# Tail terminator minibinder: notes on the interface

## The site around the loop tryptophan

The most distinctive residue of this site was a tryptophan, set in a loop of the target with an arginine two positions before it. The target was a tail terminator from Pseudomonadota, and the sequence used may be one domain of it. The binder was a minibinder of 67 residues.

Target sequence: MPIDMQSEIIAEVIARLAVVESFGGLVSEDSVLRVIDAEDTEGLPDDFIVIQPGGVEELERAAGGGSVRERVTFNITAITRRRGFAPQLRAARLGIKAALPGPKGGLATQGVQVVAFLPETPMPPTEGRRWACHVMPLQVTYVQPLK

Starting binder sequence: MERLYQDPKYRRYFEEFEELGPKMTSEELVDYMEALFERDGVDQTDRAMLEVELADMLEERREARAA

Here is the predicted structure of the unmutated complex.
């Protein structure tokens, strides 16, 4: 089986995001609801990061059939239930960007070509509610070996 | 920012959550909602925000069932 580039990339992204102050204490590739459901009683920190798989686009196929150039978007969502959500999420978004620096996001994974954040979306808590988030789609262009 | 449950595009998800909740475990309800978002092709940013809003409802449900 050829190396699974998406798995390599997300493992490295998770490892890099683990250093984000407070929010890096939990970095989970899962859905937001499932993380909250699984951690409801004993383990859920006030601040955490969820990475959700997104769309994959095939950009180009190598003439010999040995590889394809693909682009995946991972939604990185910083989530907090702290009362001071706005400063917390501003710190989170800055920490997330700092953890994935430069045109390749600081990723060492061979075959990564471009890393870029797409437009971010802040969401304050709904009236009377606790949870707030900041959604940061991360677009990664890479070469996927087929052999 | 308008609340997502007031948006006609998304209101039905909150309504289904409320309607189905008494009939399901929390795990079943989460599985159902995740499948529904996939079926409808909900934009990933919107989905993340929907799920955060539903999280409060999930927590309230758990507190009510524990009491």
């Amino acid at each position: 089986m050829p190396i699974d580039m998406q798995s390599e990339i997300i493992a490295e992204v998770i490892a890099r995001l683990a250093v984000v102050e407070s929010f890096g204490g939990l970095v989970s590739e899962d859905s937001v609801l499932r993380v909250i459901d699984a951690e409801d009683t004993e383990g859920l920190p006030d601040d955490f990061i969820v990475i959700q798989p997104g769309g994959v686009e095939e950009l180009e196929r190598a003439a010999g059939g040995g590889s394809v150039r693909e682009r995946v978007t991972f939604n990185i969502t910083a989530i907090t239930r702290r009362r001071g959500f706005a400063p917390q999420l501003r710190a989170a978004r800055l920490g997330i960007k700092a953890a994935l620096p430069g045109p390749k996001g600081g990723l060492a994974t061979q075959g990564v070509q471009v890393v870029a954040f797409l437009p971010e979306t802040p969401m304050p808590p709904t009236e009377g509610r606790r949870w707030a988030c900041h959604v940061m789609p991360l677009q990664v262009t890479y070469v996927q070996p087929l052999k | 920012m308008e609340r997502l449950y007031q948006d006609p595009k998304y209101r039905r998800y909150f309504e289904e959550f409320e309607e189905l909740g008494p009939k399901m475990t929390s795990e079943e309800l989460v599985d159902y909602m995740e499948a529904l978002f996939e079926r409808d092709g909900v934009d990933q940013t919107d989905r993340a925000m929907l799920e955060v809003e539903l999280a409060d409802m999930l927590e309230e449900r758990r507190e009510a069932r524990a009491a």

The tryptophan is W131 and the arginine R129. In the starting binder, V52, D56 and E59 on helix 3 all reached W131. Further along helix 3, E51, L54 and A55 met the target's V32, L33 and I36, with V30 of helix 2 beside them. At the other end, Q44, T45 and M49 lay against target strands, near P53, N75, T121 and M123.

Every structure and every outcome below was calculated, not measured at the bench, so whether any of these designs really binds is unknown. Each variant was built on the current lead, which changed only when a variant was predicted to do better.

## Helix 2 and helix 3 against L33

The first variant was V30D, on helix 2. It was a far poorer predicted binder than the starting design, which remained the current lead. V30 had packed against the target's L33, R34 and D37, but with aspartate no binding pose was predicted with confidence. A likely reason is that a charged side chain is a poor match for the greasy L33.

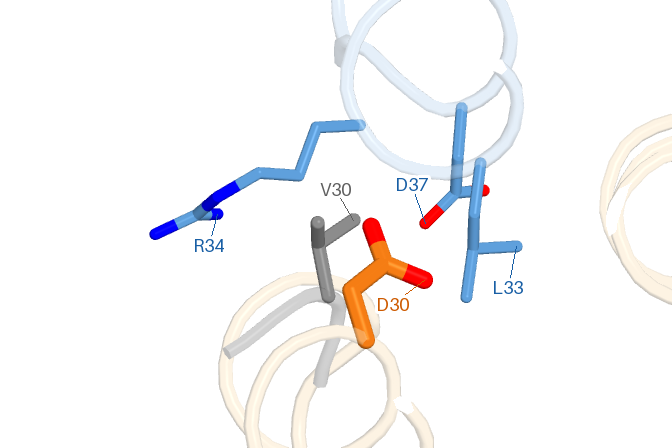
Close-up of V30D with target residues L33, R34 and D37; the old side chain is gray, the new one orange and the target's residues blue. Dashes in these pictures mark polar contacts in a single prediction; the text counts only contacts that most of the models share.

The second variant combined three helix 3 swaps: R47Y, A55E and R62Y. Together they made a far poorer predicted binder, and the lead stayed put. R47 had only grazed the target's Q52. A55 had packed on I36, while R62 had formed a salt bridge with D37 and hydrogen bonds from its side chain to the backbone of I36 and D37. The model was not confident of any pose for the variant. Tyrosine cannot replace arginine's positive charge beside D37, which may have contributed, but the three effects could not be separated.

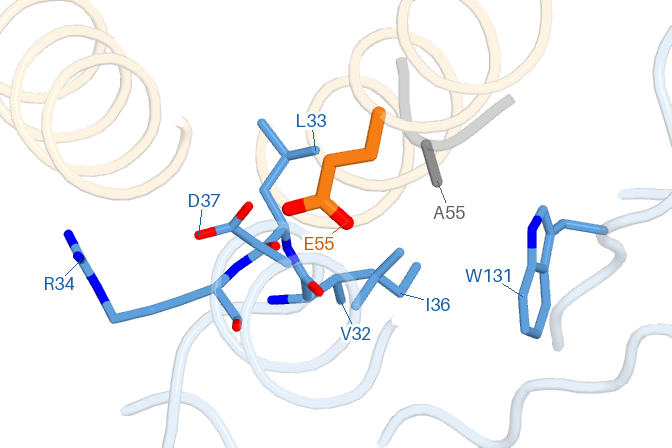
Close-up of A55E, laid onto the earlier design's pose, with target residues V32, L33, R34, I36, D37 and W131.

Next came L54V, a single swap on helix 3. This was a better predicted binder and became the current lead, carrying V54 forward. Both side chains packed on the target's L33. Elsewhere, S26 gained a hydrogen bond to E39 and E34 a salt bridge with R34, while V30 and L58 lost contact with D37 and E59 lost its salt bridge with R81. The smaller valine may have let the helices settle differently, though the contacts do not prove it.

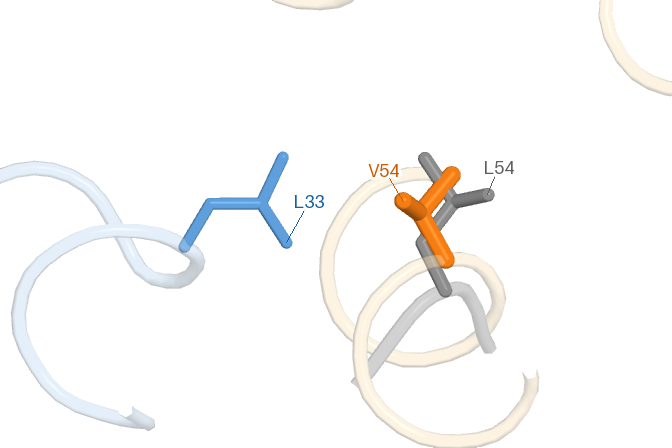
Close-up of L54V with target residue L33.

## The strands near N75 and the loop at R129

Q44L was tried by itself at the start of helix 3. The result was a far poorer predicted binder, so Q44 stayed in the lead. Its side chain had hydrogen-bonded to the backbone of the target's P53, its own backbone had bonded to N75, and it had packed on G54 and N75. No confident pose came back with leucine. Leucine cannot make the side-chain hydrogen bond, which probably mattered here.

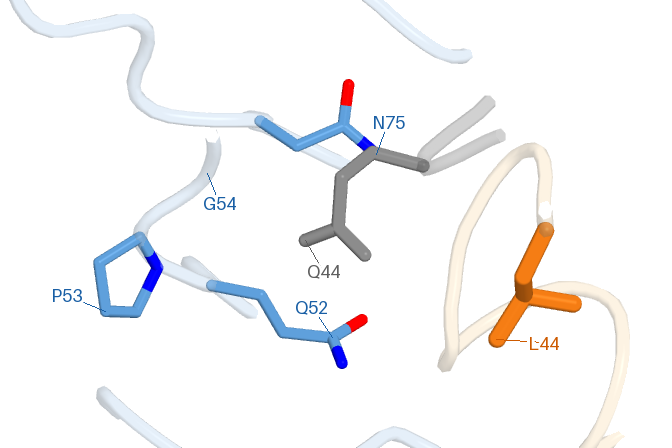
Close-up of Q44L, laid onto the earlier design's pose, with target residues Q52, P53, G54 and N75.

The next variant joined Y5R, E34L and R47V. As a set they gave a poorer predicted binder, and none was kept. Y5 lost its hydrogen bond to the target's R129, and R5 found no steady partner. E34 gave up a hydrogen bond to S31 and a salt bridge with R34, but L34 packed on S31, L33 and R34. V47 only skimmed Q52 and N75. The lost hydrogen bond at R129 is one plausible cost, though the set did not show which swap was responsible.

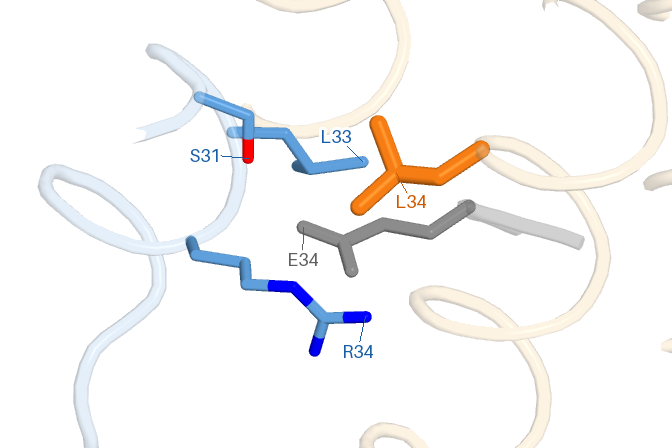
Close-up of E34L with target residues S31, L33 and R34.

Y5R then appeared with Q44L and E59I. Overall this variant was about as good a predicted binder as the current lead, which was kept. R5 sat near the target's R129, a like charge. L44 lost the side-chain bond to P53 but kept its backbone bond to N75 and its packing on G54 and N75. I59 traded a salt bridge with R130 and a hydrogen bond to W131 for packing on A38, T41 and W131. Gains in greasy contact may have offset lost polar ones, but the swaps were not separated. Nor did the contacts explain why L44 was tolerated here and not alone.

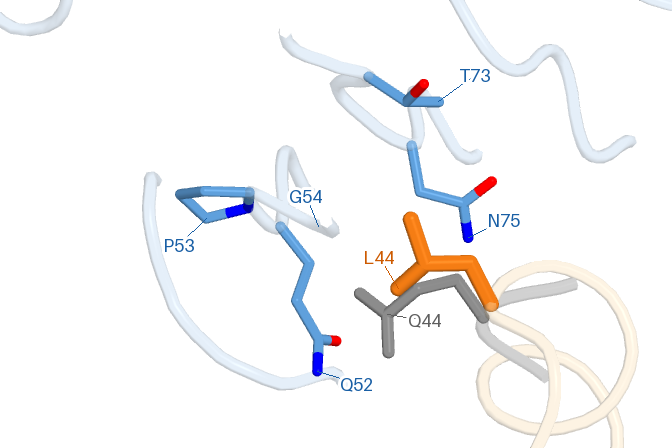
Close-up of Q44L with target residues Q52, P53, G54, T73 and N75.

Y5R was also made alone. On its own it was a poorer predicted binder, and Y5 was retained. The tyrosine's hydrogen bond to the target's R129 was replaced by an arginine close to that same arginine, and E53 lost its hydrogen bond to T126. Repulsion between the two positive charges is the likely reason.

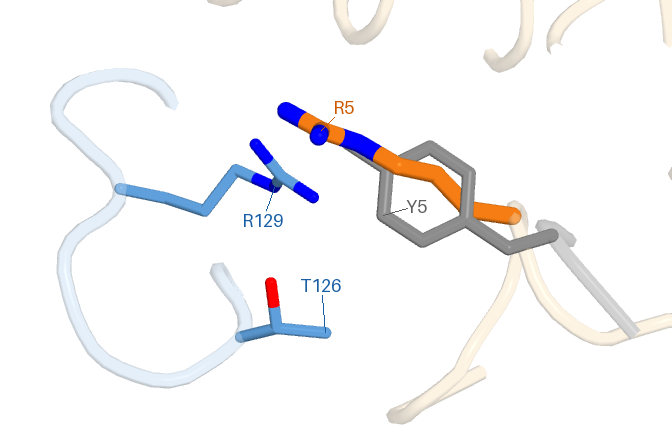
Close-up of Y5R with target residues T126 and R129.

## W131, R129 and the M123 strand

E27K, E34L and E59I were introduced together. The trio was a better predicted binder, and all three swaps entered the current lead. Position 27 had no steady target contact before or after. L34 packed on the target's S31, L33 and R34 in place of the polar contacts of E34, and I59 packed on A38, T41 and W131 in place of the bonds to R130 and W131. Nonpolar side chains probably suit L33 and W131, but credit belongs to the set, not to any one swap.

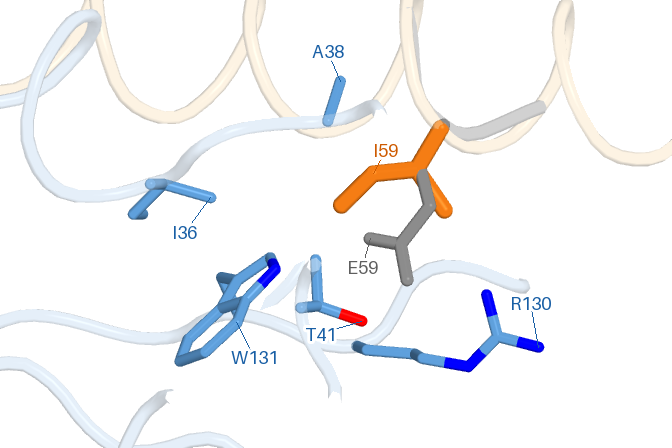
Close-up of E59I with target residues I36, A38, T41, R130 and W131.

The following variant held V30S, M49R and D56K. It was a far poorer predicted binder, leaving the lead as it was. V30 had packed on the target's L33, and M49 on T121 and M123. D56 had packed on R129 and W131, with a side-chain hydrogen bond to the backbone of R130. The variant had no reliable predicted pose. Lysine at 56 would put a positive charge near R129 and R130, which may have hurt, but the other two swaps could have done so too.

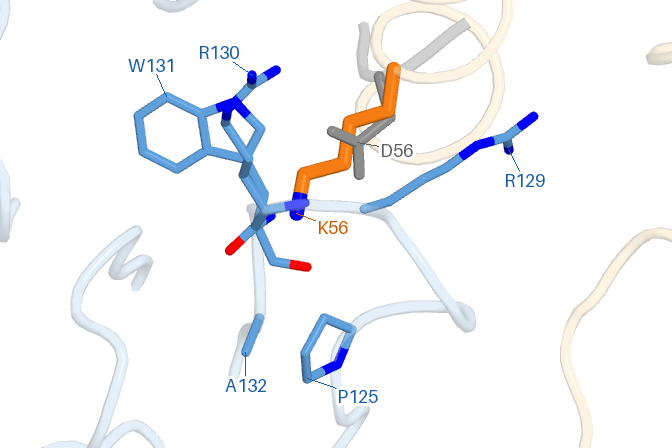
Close-up of D56K, laid onto the earlier design's pose, with target residues P125, R129, R130, W131 and A132.

M49I was tested as a single swap. It made no real difference to predicted binding, and M49 stayed in the lead. Isoleucine kept the packing on the target's M123 but lost T121. E53 lost its hydrogen bond to T126, while R65 gained a salt bridge with E39. Both side chains are nonpolar, which may be why the exchange was nearly neutral.

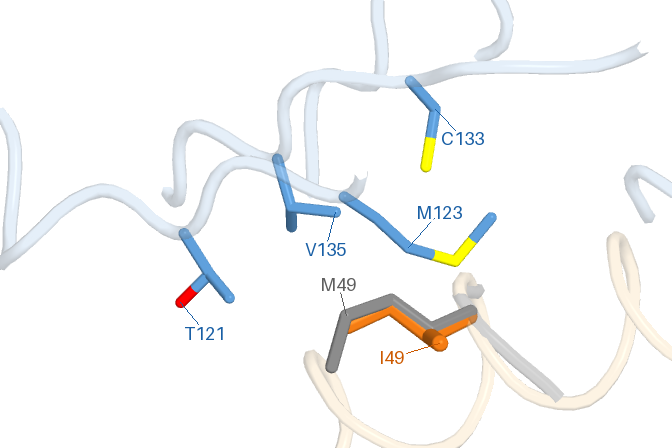
Close-up of M49I with target residues T121, M123, C133 and V135.

Q44L, M49I and D56E were then combined. The combination was a better predicted binder, and all three swaps were carried forward. L44 packed on the target's G54, T73 and N75 and kept its backbone bond to N75, while I49 packed on M123. E56 still packed on R129 and W131, and swapped D56's bond to the backbone of R130 for a salt bridge with R129. V52 lost contact with W131 and C133, and E53 its bond to T126. The new charge pairing may have helped, although no single swap can claim the gain.

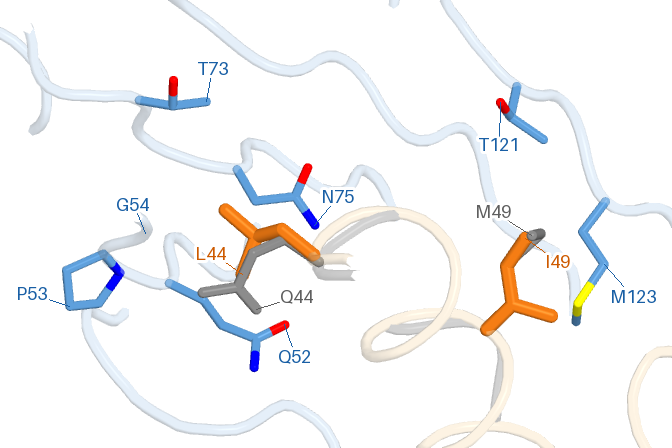
Close-up of Q44L and M49I with target residues Q52, P53, G54, T73, N75, T121 and M123.

## The middle of helix 3

V52L changed one residue facing the target's M123. It was a far poorer predicted binder, so V52 was kept. Valine had packed on M123; with leucine, confidence in the pose was lost. The larger side chain was probably too big for the space, since both residues are nonpolar.

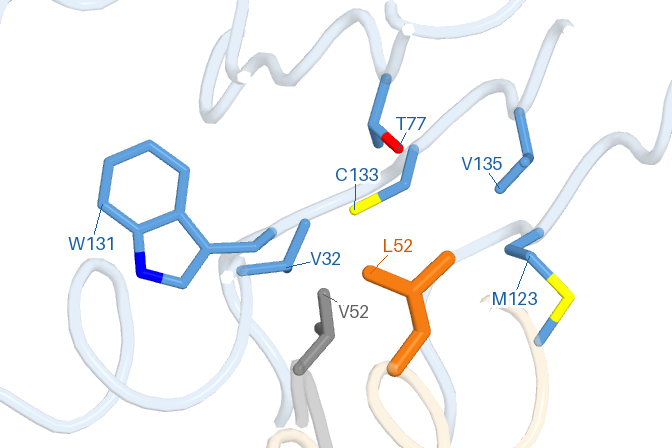
Close-up of V52L with target residues V32, T77, M123, W131, C133 and V135.

I49Y, E51N and E53Y came as a group. The group was a far poorer predicted binder, and the lead did not change. I49 had packed on the target's M123. E51 had used its side chain to hydrogen-bond to the backbone of V32 and L33, and had also bonded to Q52; E53 had merely brushed R129. No pose was predicted with confidence. Tyrosine's bulk at 49 may have been a problem, but the group did not isolate it.

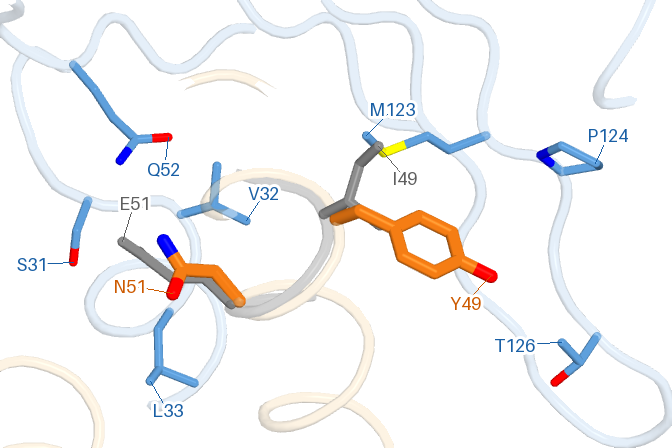
Close-up of E51N and I49Y with target residues S31, V32, L33, Q52, M123, P124 and T126.

Another set brought L44V, I49V and E51M. These swaps gave a far poorer predicted binder, and were dropped. The binder shifted on the target. V44 packed only on T73, V49 on T121 and M123, and M51 just touched Q52, without the bonds to V32 and L33. S26 moved from E39 to R34 and D37, L29 gained L33, and L34 lost S31. Nonpolar methionine is a poor substitute for glutamate's hydrogen bonds, a likely part of the loss.

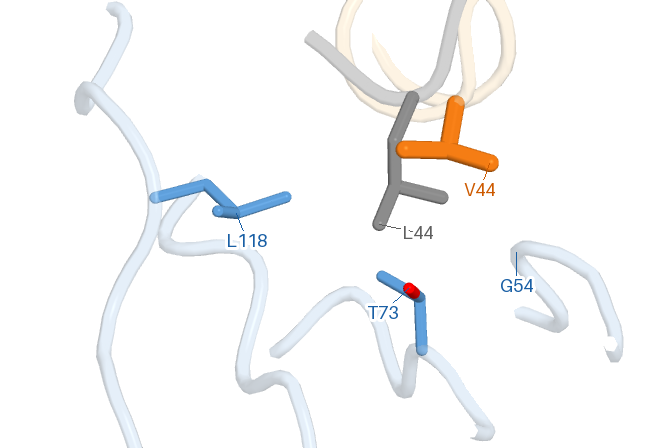
Close-up of L44V, with the old binder laid onto the new pose, and target residues G54, T73 and L118.

V30I, T45R and E51F were made at once. Again the variant was a far poorer predicted binder, and the lead held. V30 had packed on the target's L33, T45 on T121 and V135, and E51 had bonded to the backbone of V32 and L33. The predicted pose was not trustworthy. Phenylalanine's side chain cannot make those hydrogen bonds, a plausible but unisolated cause.

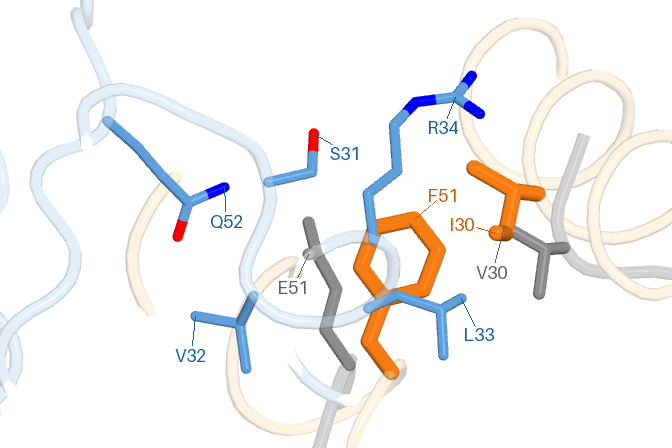
Close-up of E51F and V30I, laid onto the earlier design's pose, with target residues S31, V32, L33, R34 and Q52.

S26N, E51Y and E56W formed the next variant. It was a far poorer predicted binder, and none of its swaps was adopted. S26 had bonded to the target's E39, E51 to V32, L33 and Q52, and E56 had held its salt bridge with R129. No dependable pose emerged. Tryptophan lacks the negative charge that paired with R129, which may account for some of the loss.

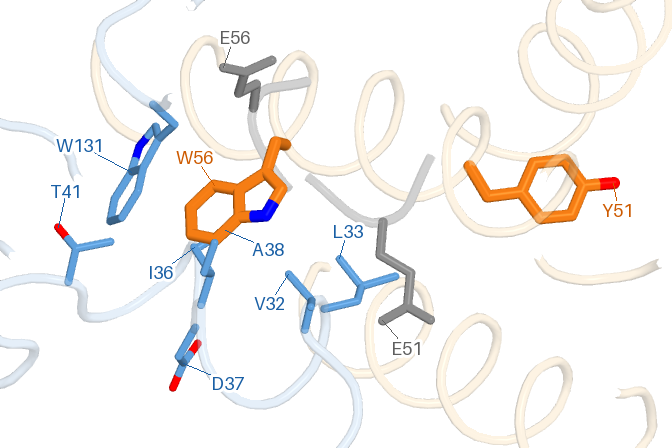
Close-up of E56W and E51Y, laid onto the earlier design's pose, with target residues V32, L33, I36, D37, A38, T41 and W131.

## The best design and what this target wants

The overall best was the lead set by Q44L, M49I and D56E, which also carried L54V, E27K, E34L and E59I. It was a far better predicted binder than the starting design.

Final binder sequence: MERLYQDPKYRRYFEEFEELGPKMTSKELVDYMLALFERDGVDLTDRAILEVEVAEMLIERREARAA

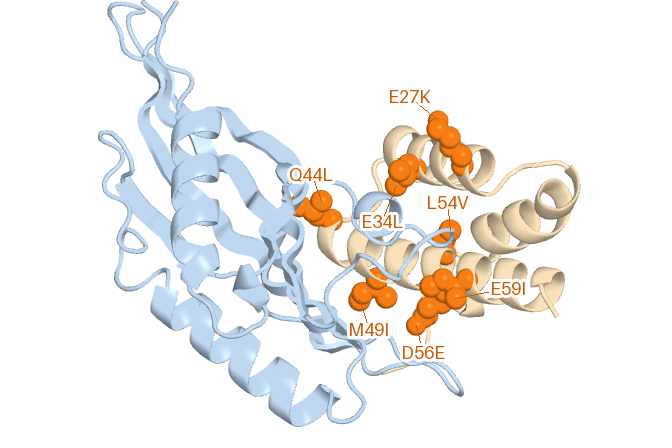
The whole final complex, with the target pale blue, the binder pale orange and the side chains that differ from the start shown as orange spheres.

Against the target's L33, the predictions favor small or medium nonpolar side chains: V30, V54 and, more tentatively, L34. Aspartate at 30 failed alone; serine and isoleucine failed only in company. L34 appeared in one poorer set, alongside Y5R, and in one better set.

Glutamate at 51 looks worth keeping for its bonds to the backbone of V32 and L33. Asparagine, methionine, phenylalanine and tyrosine all appeared in failed sets, though never alone.

Facing M123, the predictions favor V52 over the larger leucine, and methionine or isoleucine about equally at 49. Arginine, tyrosine and valine at 49 occurred only in failed sets. Leucine at 44 depended on its companions: it failed alone, yet was tolerated in one set and carried in a better one.

Around R129 and W131, the predictions favor an acidic residue at 56 and isoleucine at 59, the latter supported only by combinations. Positive charge near R129 is best avoided: Y5R was poorer alone, and D56K belonged to a failed set.